Mutations in a minibinder designed against a DUF4440 domain-containing protein

The binder covered a surface of a DUF4440 domain-containing protein from a Cyclobacteriaceae bacterium, made up of largely hydrophobic strands, neighboring helices and a loop with exposed backbone. The 64-residue minibinder met it with an N-terminal tail, three helices and connecting loops. All structures were modeled, so every effect on binding below is a prediction, not a measurement.

Target sequence: MKRITYLMMLAAFAFSCVPEDKFDKATIEQEVRLMLNAYDDSVRTKGLEGEFDFLDNSDEFYWVPPGYKYAINFDSVASILRQTAPQLSYITNEWDTLRVQALSKNYASFSGVVKSVVVTSSNDTIRTKLSETGLAVKRKTGWKLLSGQTNVVR

Starting binder sequence: MLHFGGEAALAEYAAALDDEQFEAFRRFARRYLRRLREQGIEVDEDTLSEESREAYQELEREVR

Predicted complex (target, then binder):
Amino acid sequence: MKRITYLMMLAAFAFSCVPEDKFDKATIEQEVRLMLNAYDDSVRTKGLEGEFDFLDNSDEFYWVPPGYKYAINFDSVASILRQTAPQLSYITNEWDTLRVQALSKNYASFSGVVKSVVVTSSNDTIRTKLSETGLAVKRKTGWKLLSGQTNVVR
Amino acid sequence: MLHFGGEAALAEYAAALDDEQFEAFRRFARRYLRRLREQGIEVDEDTLSEESREAYQELEREVR
């Protein structure tokens, strides 16, 4: 009786290990790379309003923009983008480096450096590099930016 | 991608841009602040880094 009890307890313990979901890392990473390039293309063609197709509009969203000491929510990010957009006449962003790591079939991390060229509405040109690290999430409508941080690179 | 960060990014851009490009960024930032003021939007300075808050306060005095 005690030996049977130990075997049942050991079997229950072994079955309590939940395996990770199976997924194809290369496929997920390619999907996220395509999304991150589509995000840059959307911003180039639509200006900063083009970001909204790629930001996860949810209570889970947060971002730390340049100069902030902690994360702000989607509504705050959206306000910044909407107030900034009319003051830019042109923007291009291009990934200079980009690492993507699949975490599951629905989550990936990314980190990279973006080369940015902005022309303001007063015809000033600003060239910068940005370091950006964050998480992407897969929703029914596609991959979205979920959370992260952007810094200006010296 | 929030590469400007509104008024909060002044200190980071000051460290990254040469003088000509930084003055271009400061012109943009002054116009951005005027827009916020016209719409009655106040900046929550508690969300800013100390360096960014100091830069914002200097710029805000220039816009007054």

Each trial was built on and compared with the best design so far, called the template. Mutated residues are the binder's, and the partners they contact are the target's.

Trial 1 introduced F4→V/A8→K/A9→R. F4 had rested against target L88 and V118, A8 against G67 and Y68, and A9 against P66. Predicted affinity decreased. No reliable pose emerged, but shrinking a hydrophobic side chain while placing long, charged ones beside the target loop may have spoiled the fit.

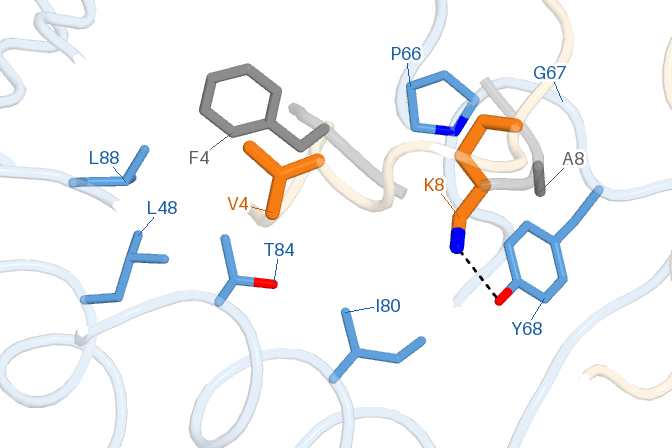
F4→V and A8→K near target P66, G67, Y68 and L88, with old side chains gray, new ones orange and target residues blue. Throughout, dashed lines are the polar contacts of just the one model drawn; only those that persist from model to model count as bonds in the text.

Trial 2 combined A24→E/R31→F/L36→V in the second helix. A24 had touched target D124 and I126, R31 had hydrogen-bonded to S121, and L36 had contacted Q83. The variant scored far below the template and could not be placed with confidence. Repulsion between the new glutamate and D124 was one possible cause.

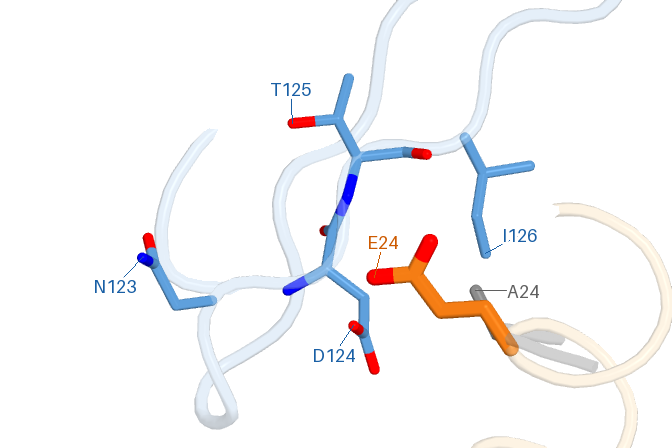
A24→E, overlaid on the earlier pose, beside target D124 and I126.

Trial 3 made F28→M/L36→W. The F28 ring had lain among target T84, Q87, L88 and T120, with L36 against Q83. The pair was predicted to be harmful. Tryptophan still met Q83, but methionine kept only Q87 and T120, suggesting that a flexible chain filled this hollow less well than a phenyl ring.

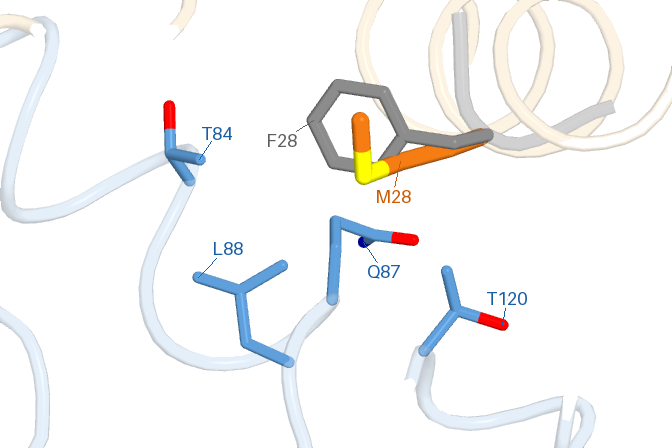
F28→M among target T84, Q87, L88 and T120.

Trial 4 tested M1→Q/R35→Q/Q39→H. M1 had contacted target Y39 and E132, with backbone hydrogen bonds to Y39 and E51, while binder R35 and Q39 had both hydrogen-bonded to Q83. Predicted affinity fell sharply. With no dependable pose, the cost of a more polar first residue could not be separated from changes around Q83.

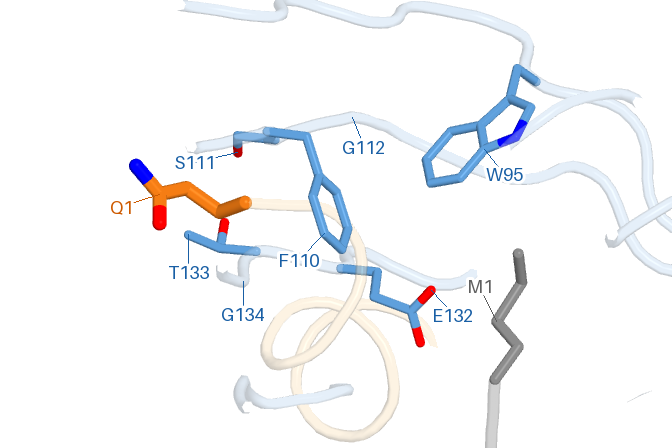
M1→Q, overlaid on the earlier pose, near target W95, F110 and E132.

In trial 5, the mutations were E12→S/Y13→F/D46→S. E12 had hydrogen-bonded to the backbone of target G67 and V152, Y13 had leaned on T128 and V152, and the D46 backbone had bonded to K69. This design was predicted to bind worse. Its pose was uncertain, although serine was probably too short to span the gap that glutamate had bridged.

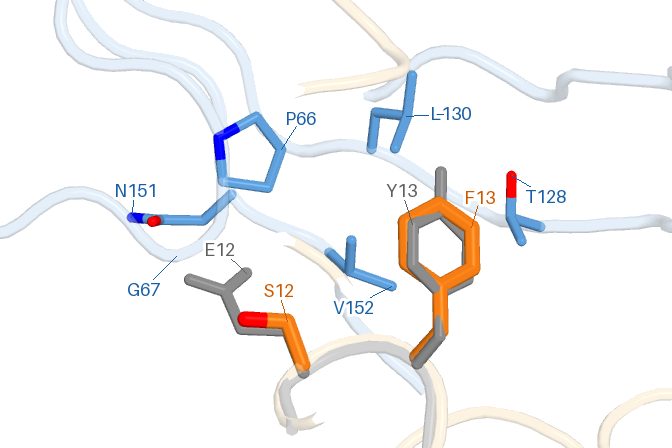
E12→S and Y13→F near target P66, G67, T128 and V152.

Trial 6 introduced H3→R/S49→T. H3 had touched target I91 and L130, and S49 had hydrogen-bonded to the G67 backbone. Predicted affinity increased, and both mutations entered the template. R3 formed salt bridges with D40 and E132 while lying against V114 and L130. T49 kept the backbone pairing with G67 and added contact with K69. Arginine plausibly suited a site where a long chain could cross hydrophobic residues to reach acidic ones.

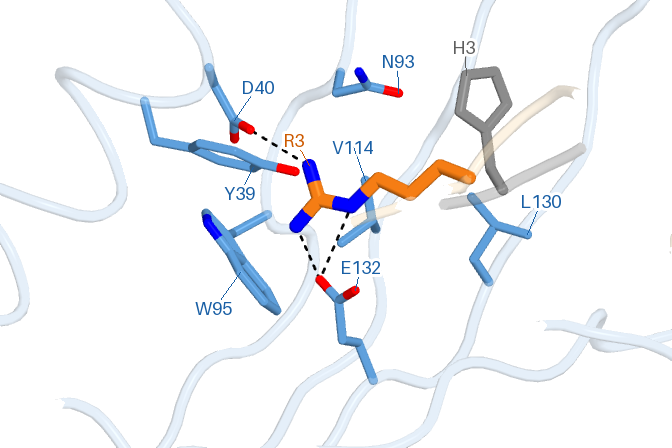
H3→R among target D40, V114, L130 and E132.

Trial 7 tested E7→R/Y32→F/I41→T. E7 had hydrogen-bonded to target Y68, Y32 had contacted Q83, T84 and Q87, and I41 had rested on Q83. The set was expected to reduce affinity. F32 kept its partners, but R7 found none, T41 only grazed Q83, and binder Q39 lost its bond to that residue. Looser coverage of the target helix may have contributed.

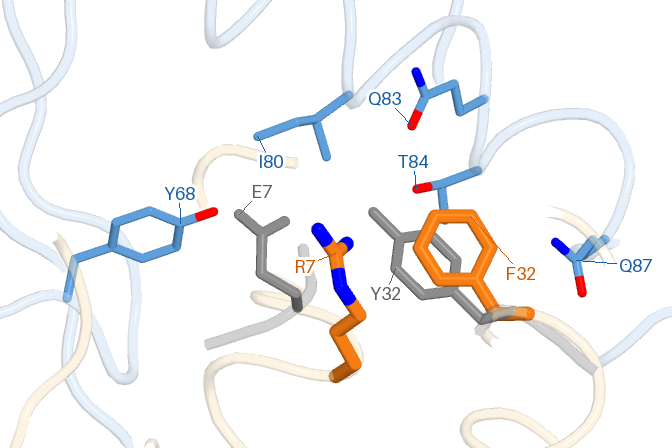
Y32→F and E7→R near target Y68, Q83, T84 and Q87.

Trial 8 made R3→E/Q21→S/L48→W. R3 had paired with target D40 and E132, Q21 had bonded to the R127 backbone, and binder L48 had touched Y68. The variant scored below the template. S21 and W48 preserved those contacts, whereas E3 lost the salt bridges and, despite a hydrogen bond to N93, sat near target E51. Charge reversal in an acidic region was the likeliest explanation.

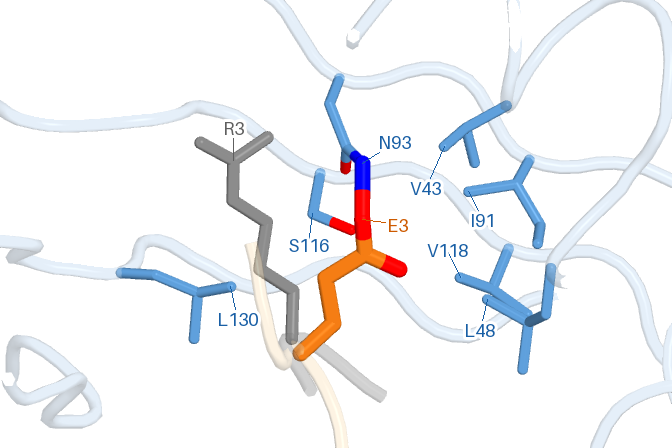
R3→E near target I91, N93, S116 and L130.

Trial 9 paired A15→I/T47→Q. A15 had scarcely reached target R154, while T47 had contacted Y68 and Y70 and paired backbones with K69. These mutations were predicted to be helpful and were carried forward. Q47 made the same contacts as threonine, and I15 now lay against R154, perhaps gaining by covering the aliphatic part of the arginine.

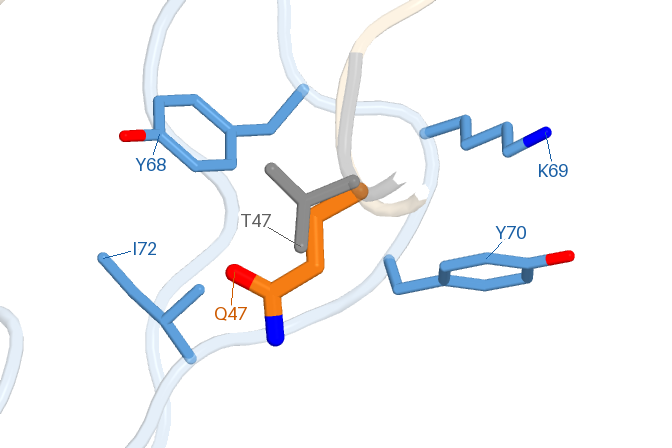
T47→Q beside target Y68, K69 and Y70.

Trial 10 combined A8→G/Y56→F/Q57→E. A8 had sat against target G67 and Y68, whereas Y56 and Q57 had no persistent partners. The design was predicted to bind better and became the template. G8 only brushed the loop, and F56 and E57 stayed off the interface, but binder E12 gained a salt bridge with R154 while losing its hydrogen bond to G67. Removing the methyl group may have let the first helix settle differently, though the contacts gave no clear explanation.

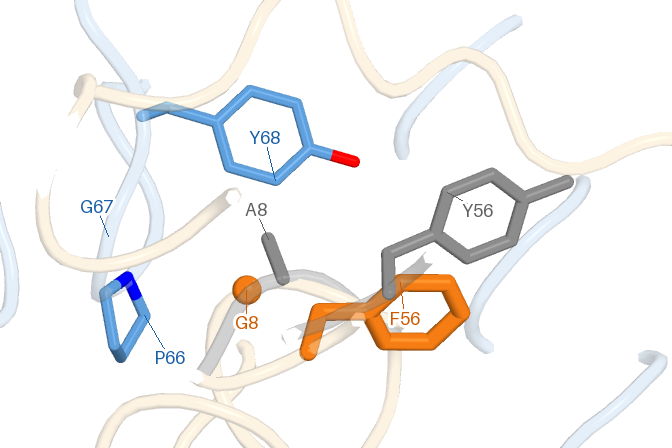
A8→G and Y56→F, shown with target P66, G67 and Y68.

Trial 11 introduced L2→M/E7→L/R31→Q. L2 had nestled among target P65, V77, I80 and L81, E7 had bonded to Y68, and R31 had skimmed Q87 and S122. Predicted affinity was essentially unchanged, so the template stood. M2 additionally reached W63 and Q31 bonded to S122, while L7 gave up the Y68 hydrogen bond. The changes may have offset one another or mattered little.

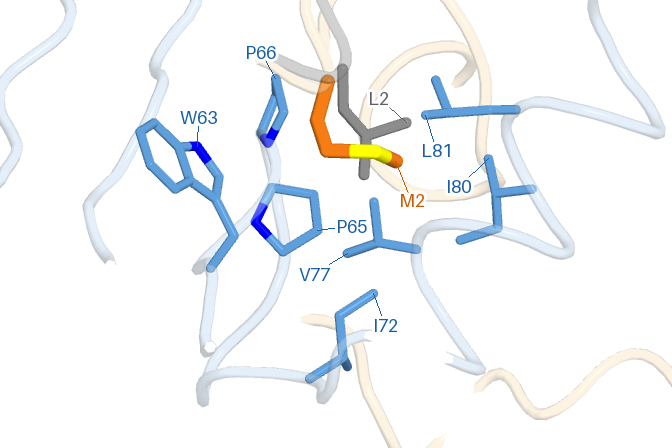
L2→M among target W63, P65, V77, I80 and L81.

In trial 12, the mutations were F25→M/F28→W. F25 had covered target I126, and F28 had touched Q87, L88 and T120. Predicted affinity decreased. M25 remained on I126, but W28 contacted T84 and Q87 instead of L88 and T120. As with methionine earlier, the loss of L88 suggested that phenylalanine fitted this hollow best.

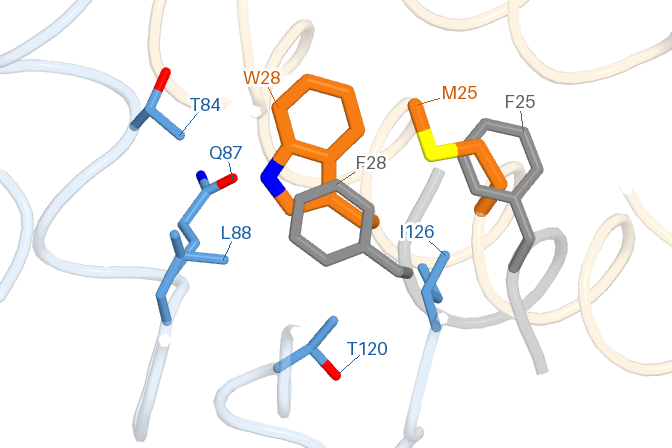
F28→W and F25→M near target T84, Q87, L88, T120 and I126.

Trial 13 tested M1→F/G8→R. In the template, M1 lay in a pocket formed by target L55, F61, W63, V77 and L145, and G8 lightly touched P66, G67 and Y68. The pair was expected to reduce affinity greatly. F1 shifted into the site L2 had held, and L2 moved toward L55 and W63. R8 hydrogen-bonded to Y68, but either bulky replacement could have forced the tail out of its earlier arrangement.

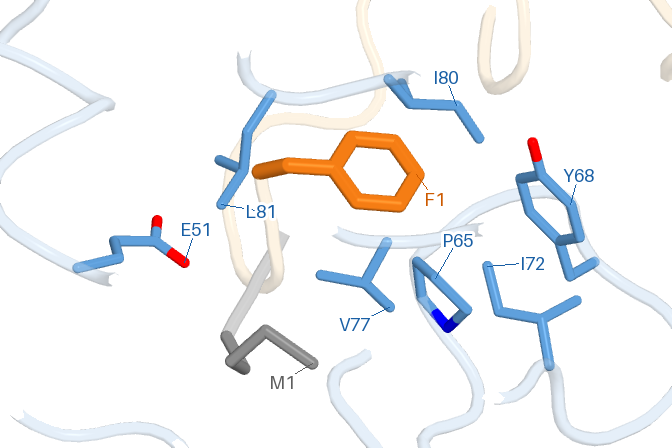
M1→F near target P65, V77, I80 and L81, with the old binder overlaid on the new pose.

Trial 14 made L2→I/I15→L. L2 had contacted target P65, V77, I80 and L81, and I15 had covered R154. The swaps were predicted to be harmless, with no gain, and were not kept. I2 retained all its partners except L81, and L15 stayed on R154. Both positions appeared to tolerate a similar hydrophobic side chain.

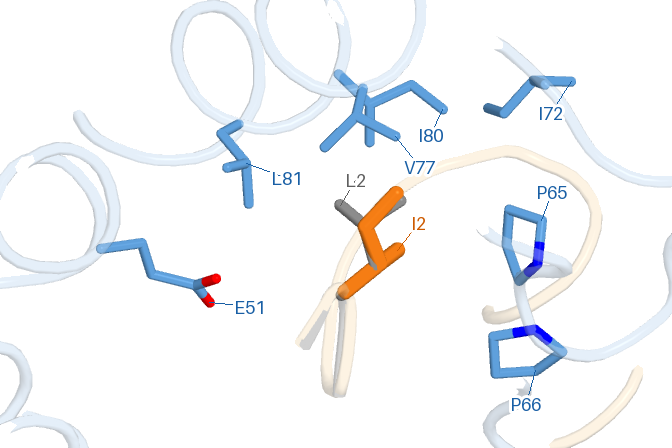
L2→I among target P65, V77, I80 and L81.

Trial 15 combined E12→Q/I15→L/L48→A. E12 had formed a salt bridge with target R154, I15 had rested on the same arginine, and binder L48 had touched Y68. The variant was predicted to bind much worse. Q12 bonded to the V152 backbone, but R154 lost its salt bridges with both position 12 and binder E51, and A48 no longer reached Y68. Because I15→L had been tolerated in trial 14, the lost charge and the shortened side chain were the stronger suspects.

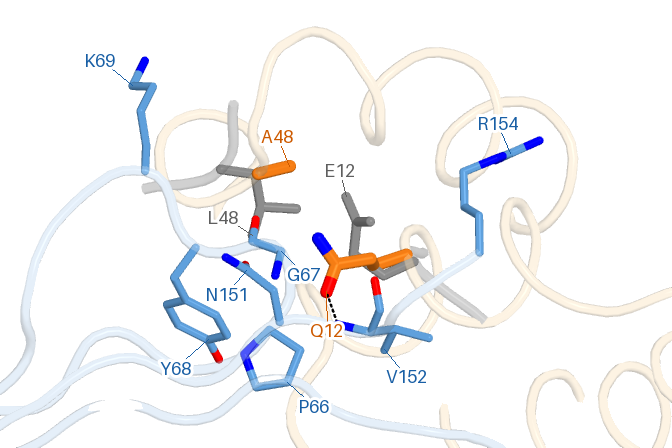
E12→Q and L48→A near target G67, Y68, V152 and R154.

Trial 16 introduced A16→V/Q21→E/L48→A. A16 had touched target R154, Q21 had lain along R127 and bonded to its backbone, and binder L48 had contacted Y68. The design scored far below the template. Although V16 added contact with V152 and E21 formed a salt bridge with R127, A48 again left Y68 and binder E12 lost its pairing with R154. Both losses echoed trial 15, implicating L48→A without isolating it.

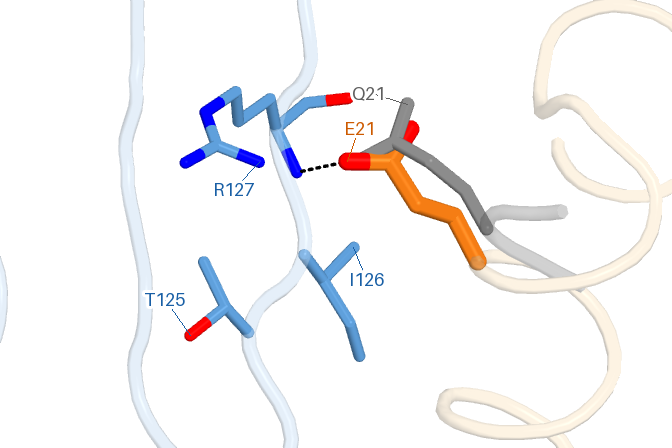
Q21→E beside target T125, I126 and R127.

Trial 17 changed the tail with M1→D/L2→I/R3→L. M1 and L2 had occupied the hydrophobic sites around target W63 and V77, and R3 had paired with D40 and E132. These mutations were predicted to be harmful. D1 left the pocket and sat near the like-charged E132, I2 shifted toward L55 and W63, and L3 made no salt bridges. The tail had probably become too negative for this surface.

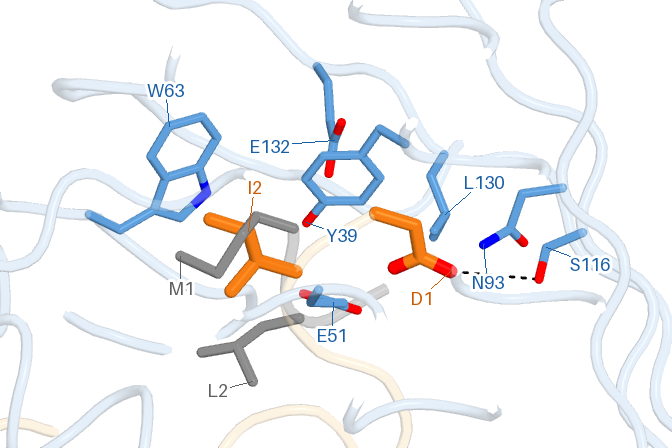
M1→D and L2→I near target Y39, W63, N93 and E132.

Trial 18 tested A11→G/R26→L/R31→S. Neither A11 nor R26 had a stable partner, and R31 had only brushed target Q87 and S122. Predicted affinity increased, and the mutations were kept. None of the new residues made substantial contact, yet M1 moved from the W63 pocket to V118 and I126, and R3 gained contact with target Y39. The benefit was presumably indirect, and the contacts did not reveal its source.

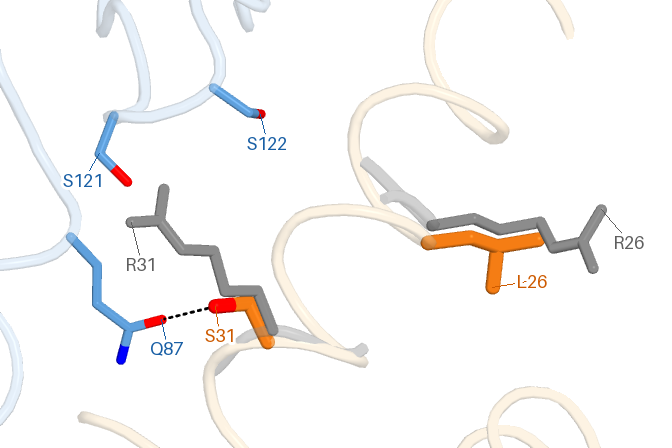
R31→S and R26→L, shown with target Q87, S121 and S122.

This design was the best overall, scoring far above the start with a confidently modeled interface. It carried H3→R/A8→G/A11→G/A15→I/R26→L/R31→S/T47→Q/S49→T/Y56→F/Q57→E.

Final binder sequence: MLRFGGEGALGEYAIALDDEQFEAFLRFARSYLRRLREQGIEVDEDQLTEESREAFEELEREVR

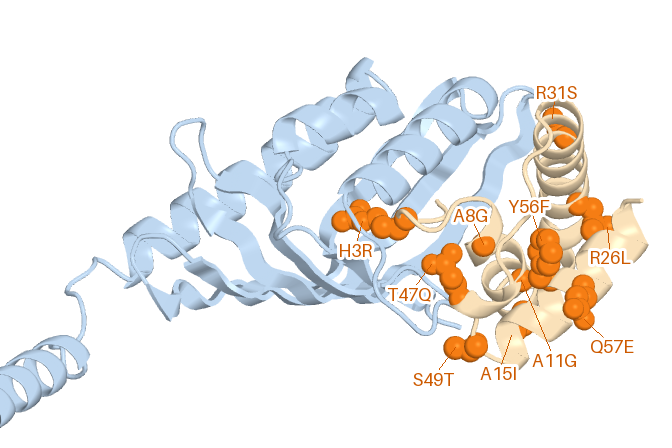
The final complex, with the target pale blue, the binder pale orange and side chains that differ from the start as orange spheres.

Since mutations were always tested in groups, preferences at individual positions remain inferences. The predictions favored a tail combining hydrophobic residues with arginine at position 3, near target E132. The tail's arrangement varied, but a hydrophobic side chain repeatedly occupied the site around target W63 and V77, ultimately F4. Along the helices, the models favored glutamate at 12, isoleucine or leucine at 15 against R154, and phenylalanine at 28 against L88 and T120. Binder Y13, L17 and F25 covered the strand residues I126, T128 and V152, while R27 paired with D124 and Y32 met T84 and Q87. At the target loop, the favored designs kept leucine at 48 on Y68 and backbone hydrogen bonds from positions 47 and 49 to K69 and G67. The predictions argued against acidic residues at 1, 3 or 24, replacement of M1 or F28, long basic side chains at 8, loss of the charge at 12, and alanine at 48.